# Designing a minibinder for an arginine-rich site on an N-acetyltransferase domain

An arginine on one of the target's helices was the landmark of this site, offering both a positive charge and a long stalk to pack against. The target was an N-acetyltransferase domain-containing protein, and the binder had 65 residues.

Target sequence: MSEIRFALLDEPLWPLMNKFYRAHQSSMKAVRDAQLWVARQDDIVAALCLRSVSGGHWLTGLFVDQAYRGKGIAAGLISEAVKAVEAPVWLFCHPELRGFYERHGFTFDPALPYAMAERLSRYARSKPMIAMGLEPGSRS

Starting binder: DDELEELFLELLEFLDRNPKYSSDDKVVSILMKNYGYSEKRAKKLLKEYRKFEMDQYAGSSKSAR

The predicted pose of the binder on its target:
Amino acid sequence: MSEIRFALLDEPLWPLMNKFYRAHQSSMKAVRDAQLWVARQDDIVAALCLRSVSGGHWLTGLFVDQAYRGKGIAAGLISEAVKAVEAPVWLFCHPELRGFYERHGFTFDPALPYAMAERLSRYARSKPMIAMGLEPGSRS
Amino acid sequence: DDELEELFLELLEFLDRNPKYSSDDKVVSILMKNYGYSEKRAKKLLKEYRKFEMDQYAGSSKSAR
């Protein structure tokens, strides 16, 4: 059985990440000023983006292939990605995931940049949603 | 549509760097003034853009475990 490996995806290979998202019916797209992190066995089985914005990074696009869920891959991918940055990492998620992110060092309801606080307000009207944050000093 | 995705990515990147222009009225103005859309079309595009924006920041929570 091939070992799961975590890696930052180089820019020439970004089409592979877009292909992965499209194959799983996600509208997520690679953007400039982002780090694209993947988990691979043979093919990509999980992905996330760290998008640079004023004051830190936003963790977006976290997705694990359904066949690979329940194996700790999301946690491992997050851990490797956040090691690579020396700034706050924030994300939006469903409230049922609060405990998952807290177990990985994130804090519920962080102070957010104005634009992201405004987005949270809008998105939360559409569906259940909370913000989580991870400070640089709490990463290992 | 590839052209709309490119437009929306450009808007997203611009508004992330320039949050003071992120209000609905200002985004409509950008679409009319800088891209040449009619007011009716720009308002329609704004709604599509807001969905795109949310999908980029919040659309992936279904697989976190």
């Amino acid at each position: 059985m091939s070992e799961i490996r975590f890696a930052l995806l180089d820019e020439p290979l970004w089409p592979l990440m877009n292909k992965f998202y499209r194959a799983h019916q996600s509208s997520m797209k690679a953007v400039r000023d982002a780090q694209l992190w993947v988990a691979r066995q043979d093919d990509i089985v999980a992905a996330l983006c760290l998008r640079s914005v004023s004051g830190g990074h936003w963790l977006t696009g976290l997705f694990v292939d359904q066949a690979y869920r329940g194996k700790g891959i999301a946690a491992g991918l997050i851990s490797e990605a956040v090691k690579a940055v020396e700034a706050p990492v924030w994300l939006f998620c469903h409230p049922e995931l609060r405990g998952f992110y807290e177990r990985h060092g994130f804090t519920f309801d962080p102070a957010l940049p104005y634009a992201m606080a405004e987005r949270l307000s809008r998105y939360a009207r559409s569906k259940p949603m909370i913000a989580m944050g991870l400070e640089p000093g709490s990463r290992s | 549509d590839d052209e709309l995705e490119e437009l929306f990515l450009e808007l997203l990147e611009f508004l992330d760097r320039n949050p003071k222009y992120s209000s609905d009225d200002k985004v409509v103005s950008i679409l009319m003034k800088n891209y040449g859309y009619s007011e009716k079309r720009a308002k329609k595009l704004l709604k599509e853009y807001r969905k795109f924006e949310m999908d980029q920041y919040a659309g992936s929570s279904k697989s976190a475990r």

That arginine, Arg122, lay beside the target's Arg119 and Tyr123, facing the binder's third helix. All structures and changes in binding here were computed, not measured. Each mutant was made from, and compared with, the best design so far, called the incumbent.

## 1. R50T

R50T was predicted to be helpful. The binder's Arg50, in helix 3, had held its positive charge close to the target's Arg122. Threonine instead hydrogen-bonded to Arg122 and packed against it and Tyr123, so relief of repulsion was a likely benefit.

The binder also shifted. Its Leu15 backbone gained a hydrogen bond to Arg119, and its Ser22 and Asp24 reached Arg122, while salt bridges from Glu5 to the target's Lys29 and from Asp16 to Arg119 disappeared. This mutant became the incumbent.

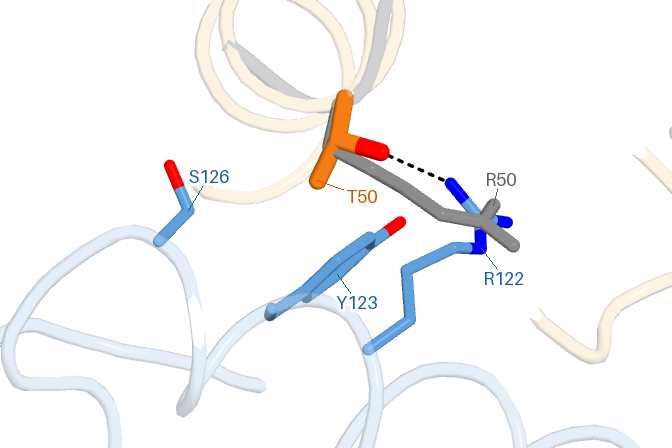
R50T near the target's Arg122, Tyr123 and Ser126, with the old binder laid onto the new pose, the old side chain gray, the new one orange and target residues blue. The close-ups each come from a single predicted structure, whose polar contacts are dashed; the text goes by what most predictions agree on, which may be fewer bonds.

## 2. L15A + V27L

L15A + V27L came out behind in the prediction. In helix 1, Ala15 only grazed the target's Arg119, losing the backbone hydrogen bond that Leu15 had made. In helix 2, Leu27 packed against Arg122 as valine had. Alanine has the same backbone, so the leucine side chain may have helped position it, though neither change was tested alone.

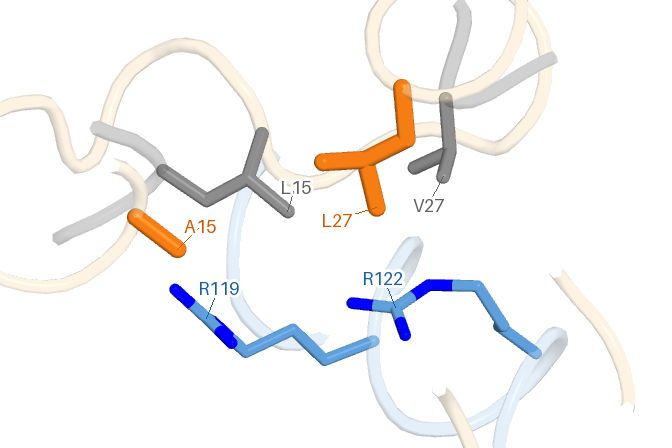
L15A + V27L with the target's Arg119 and Arg122.

## 3. D16N + M54I

D16N + M54I was predicted to stabilize the complex. The binder's Asp16, in helix 1, traded a salt bridge with the target's Arg51 for asparagine's hydrogen bond and packing. In helix 3, Ile54 kept methionine's contacts with the target's Tyr123, Lys127 and Met129. The contacts did not clearly explain the gain, but both changes were carried forward.

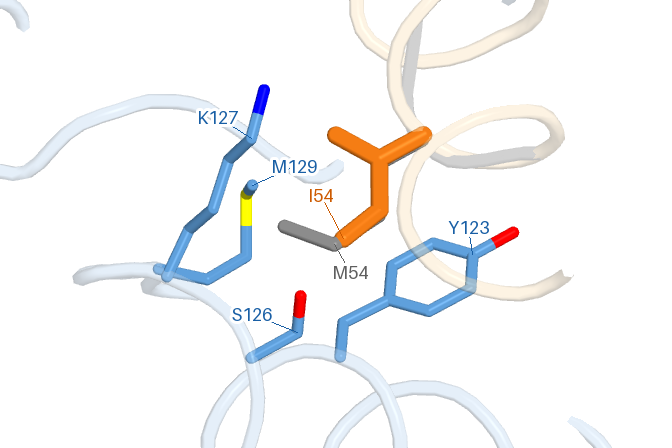
M54I among the target's Tyr123, Ser126, Lys127 and Met129.

## 4. E53D

E53D was predicted to be very harmful, leaving no reliable binding pose. The binder's Glu53, in helix 3, had formed salt bridges with the target's Arg119 and Arg122 and hydrogen-bonded to Tyr123. Aspartate keeps the charge but is one carbon shorter, suggesting that this network depended on reach.

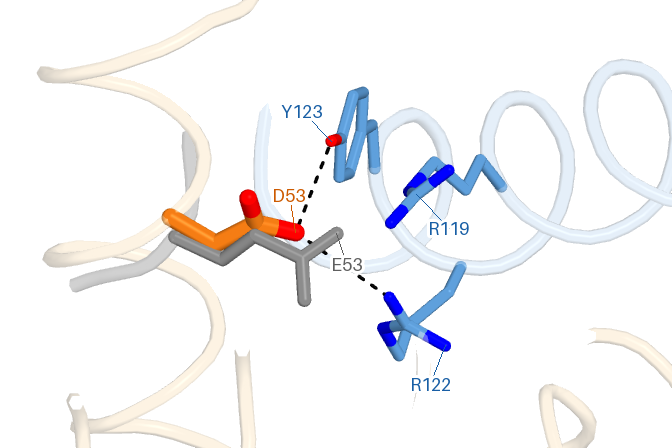
E53D beside the target's Arg119, Arg122 and Tyr123.

## 5. N16G + S61D

N16G + S61D fell far behind in the prediction, and the binder could not be placed with confidence. Glycine removed the side chain that had engaged the target's Arg51, and it tends to loosen helices. In the binder's tail, Ser61 had rested against the target's Leu97, a nonpolar neighbor perhaps unsuited to aspartate. Either change could have been responsible.

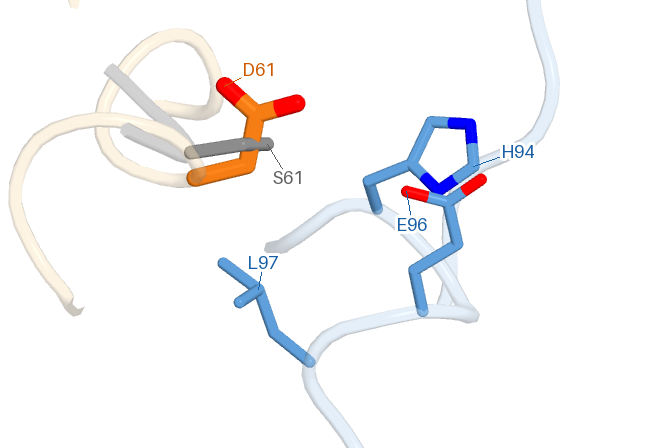
S61D near the target's His94, Glu96 and Leu97.

## 6. E53D + R65L

E53D + R65L was predicted to destabilize the complex severely, with no dependable pose. Position 53 was again shortened, while the binder's terminal Arg65, whose backbone had hydrogen-bonded to that of the target's Gly70, became nonpolar. Since E53D had done comparable damage alone, this said little about Leu65.

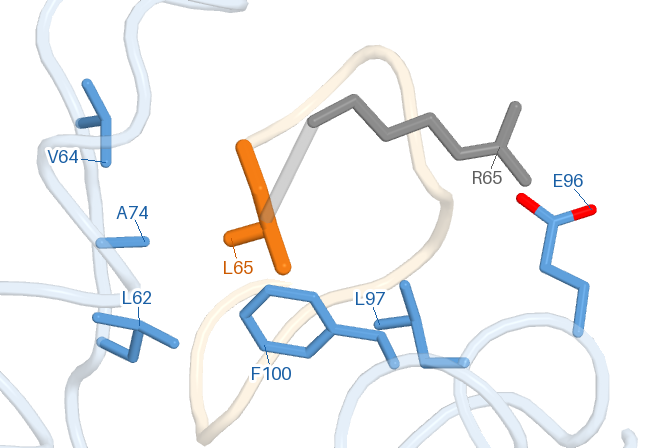
R65L with the target's Leu62, Val64, Ala74, Glu96, Leu97 and Phe100.

## 7. L9S + L15A

For L9S + L15A, the prediction was substantial harm. Ser9 brushed the target's Ser27 as lightly as leucine had, but Ala15 made no lasting contact. The binder's Ser22 gained packing with Arg119, while Val27 lost Arg122 and Ser63 lost its packing with the target's Val64. Removing both leucines may have weakened helix 1's packing within the binder.

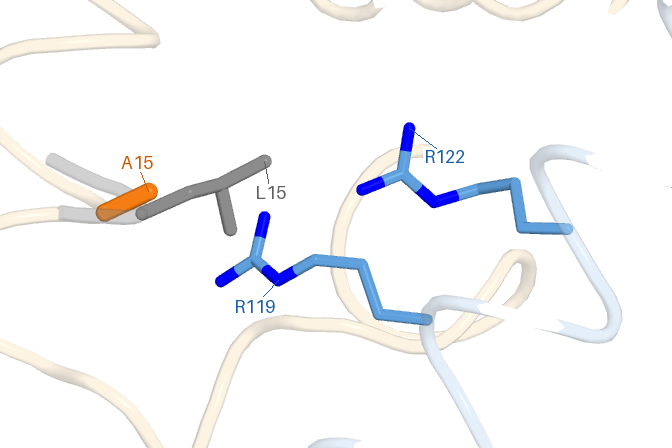
L15A near the target's Arg119 and Arg122.

## 8. D24Y

D24Y came out far behind in the prediction, without a trustworthy pose. The binder's Asp24, in helix 2, had packed against the target's Arg122 and formed a salt bridge with Arg125. Tyrosine removed the charge and added a bulky ring, probably a poor exchange between these arginines.

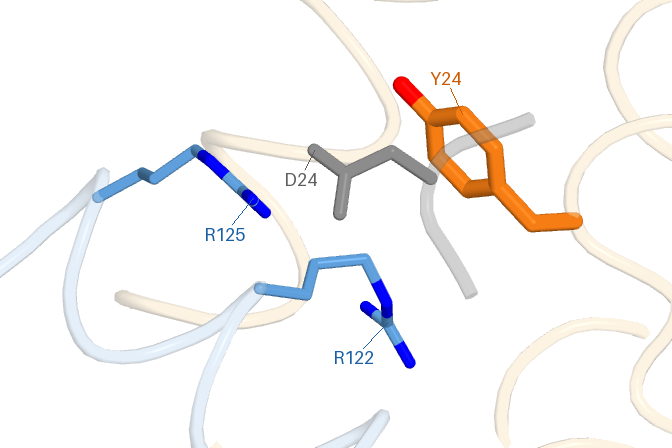
D24Y laid onto the earlier pose, with the target's Arg122 and Arg125.

## 9. V27A + E53K + S63A

V27A + E53K + S63A was predicted to be highly destabilizing, and no convincing pose emerged. The binder's Val27 had packed against the target's Arg122, and its Ser63 had hydrogen-bonded to the backbone of the target's Val64. Alanines trimmed both side chains. Lys53, a positive charge where glutamate had bridged Arg119 and Arg122, was the likeliest culprit, although it was not isolated.

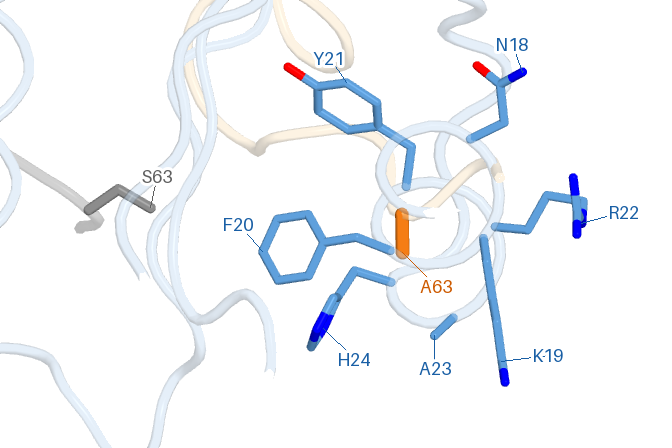
S63A laid onto the earlier pose, with the target's Asn18 through His24.

## 10. F52W + Y57K

F52W + Y57K also lost heavily in the prediction, its placement left uncertain. In helix 3, Phe52 had rested on the target's Ser27, while Tyr57 had packed against Met28, Trp58 and Thr60 and hydrogen-bonded to Arg51. Lysine replaced that ring with a positive charge near an arginine, a plausible mismatch, though tryptophan's bulk may also have mattered.

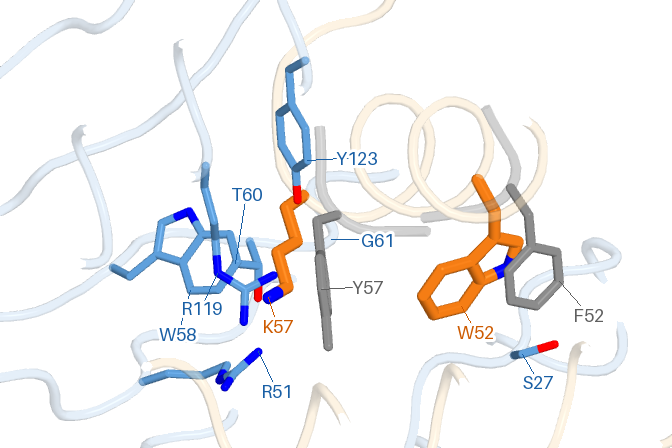
F52W + Y57K laid onto the earlier pose, with target residues including Ser27, Arg51, Trp58 and Thr60.

## 11. N16Y + F52Y + S63K

N16Y + F52Y + S63K was predicted to be harmless, finishing about level. Tyr16 packed against the target's Val31 and Arg51 without asparagine's hydrogen bond, and Tyr52 only skimmed Ser27. Lys63 left the target's Phe63 and Val64 to lie against Arg69, despite their like charges. Tyr57's bond to Arg51 and some tail packing on Leu97 also vanished. Gains may have offset losses, and the incumbent stayed.

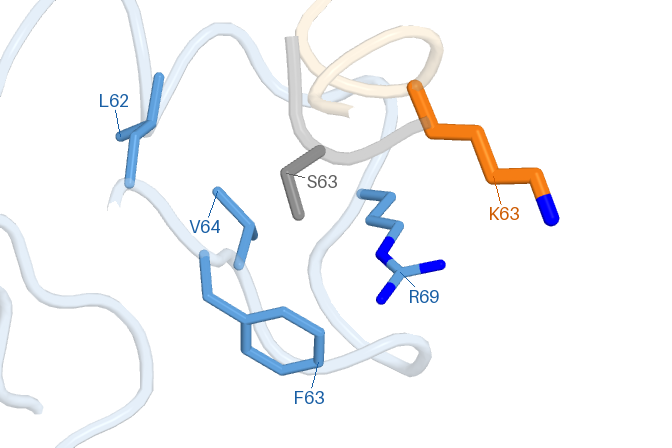
S63K with the target's Leu62, Phe63, Val64 and Arg69.

## 12. I54N + A58M

I54N + A58M was predicted to do great harm, yielding no well-defined complex. The binder's Ile54 had packed against the target's Tyr123, Lys127 and Met129, and Ala58, just past helix 3, also touched Met129. Asparagine may have been too polar for this patch, methionine too large, or both.

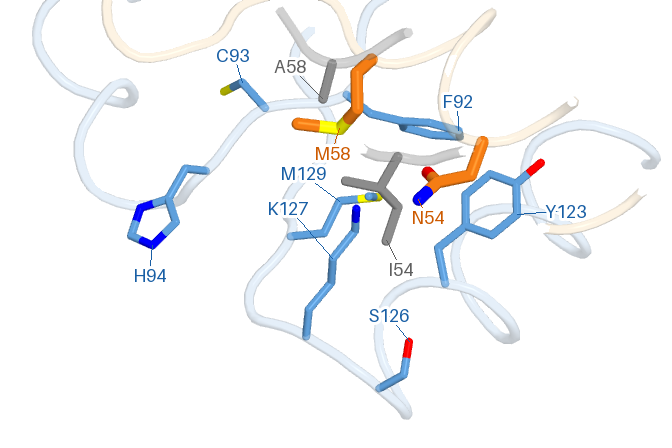
I54N + A58M with target residues including Phe92, Tyr123, Lys127 and Met129.

## 13. L9M + R65L

L9M + R65L came out ahead in the prediction. Met9 packed against the target's Ser27, which leucine had only brushed. Leu65 kept the backbone bond to Gly70 and settled among the target's Leu62, Ala74, Leu97 and Phe100. The binder's Lys62 gained contact with Glu96, and Glu5 with Ser27, while Ser61 and Ser63 lost packing.

Filling a hydrophobic pocket seemed the likeliest benefit, though Met9 could have contributed. Both changes were kept, and the result supported blaming E53D in mutant 6.

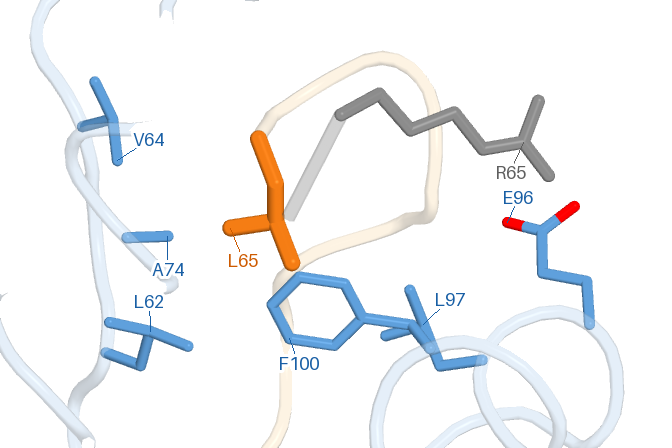
R65L among the target's Leu62, Val64, Ala74, Glu96, Leu97 and Phe100.

## 14. D24N + D55L

D24N + D55L trailed badly in the prediction, with no credible pose. Asn24 kept roughly aspartate's shape but lacked the charge for the salt bridge to the target's Arg125. Asp55, in helix 3, had scarcely reached the target's Lys127. Alongside D24Y, this pointed toward a need for negative charge at 24, without clearing Leu55.

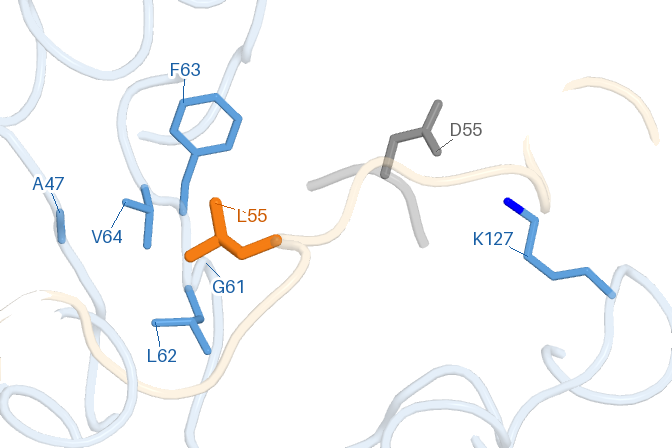
D55L laid onto the earlier pose, with target residues including Gly61, Leu62 and Lys127.

## 15. L46I + Y49R

L46I + Y49R was predicted to destabilize the complex greatly, leaving the pose unresolved. Both original helix 3 residues had only grazed the target's Arg122, so lost contacts explained little. Arg49 may have been repelled by that arginine, or the changes may have disturbed the binder's fold.

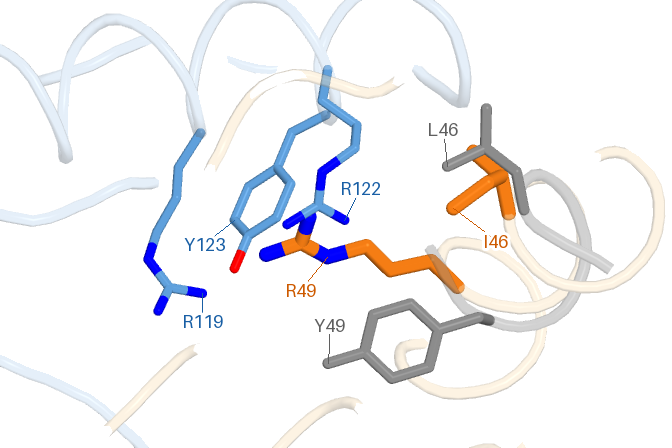
L46I + Y49R laid onto the earlier pose, with the target's Arg119, Arg122 and Tyr123.

## 16. L46M + S60A + A64D

L46M + S60A + A64D was predicted to be helpful. Met46 packed against the target's Arg122, and Asp64 added a salt bridge with Arg69 while keeping alanine's contacts there. Ala60 gave up serine's hydrogen bond to the backbone of the target's Leu62. Elsewhere, the binder's Ser22 gained packing with Arg119, and Glu5 lost its bond to Ser27. The new arginine contacts plausibly outweighed the losses, and all three changes were kept.

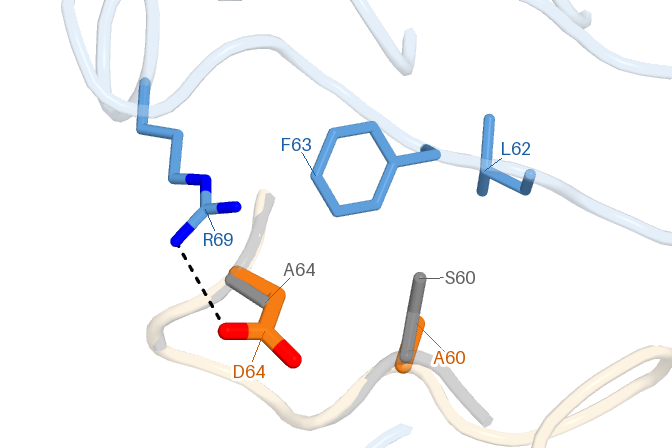
S60A + A64D with the target's Leu62, Phe63 and Arg69.

## What this target wants

Mutant 16 was the best overall, carrying L9M + D16N + L46M + R50T + I54 in place of methionine + S60A + A64D + R65L. It came out far ahead of the start in the prediction, with a confidently modelled interface.

Final binder: DDELEELFMELLEFLNRNPKYSSDDKVVSILMKNYGYSEKRAKKLMKEYTKFEIDQYAGASKSDL

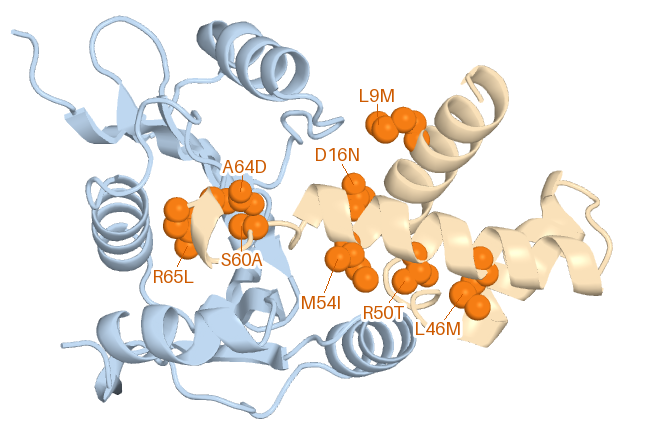
The final complex, with the target pale blue, the binder pale orange and side chains that differ from the start as orange spheres.

The predictions favored acidic binder residues facing the target's arginines: a full-length glutamate at 53 for Arg119 and Arg122, and aspartate at 24 for Arg125. They also favored a neutral threonine at 50, beside Arg122.

Other preferences rested on combined changes and were less certain. These were aspartate at 64 for Arg69, asparagine at 16 for Arg51, and methionine at 46 against Arg122. Nonpolar packing came from Ile54 and a small Ala58 by the target's Met129, Tyr57 against Met28 and Trp58, and Leu65 in the pocket lined by Leu97 and Phe100.

The predictions argued against shortening Glu53, removing the charge at 24, trimming Leu15, or placing positive side chains near Arg119 and Arg122.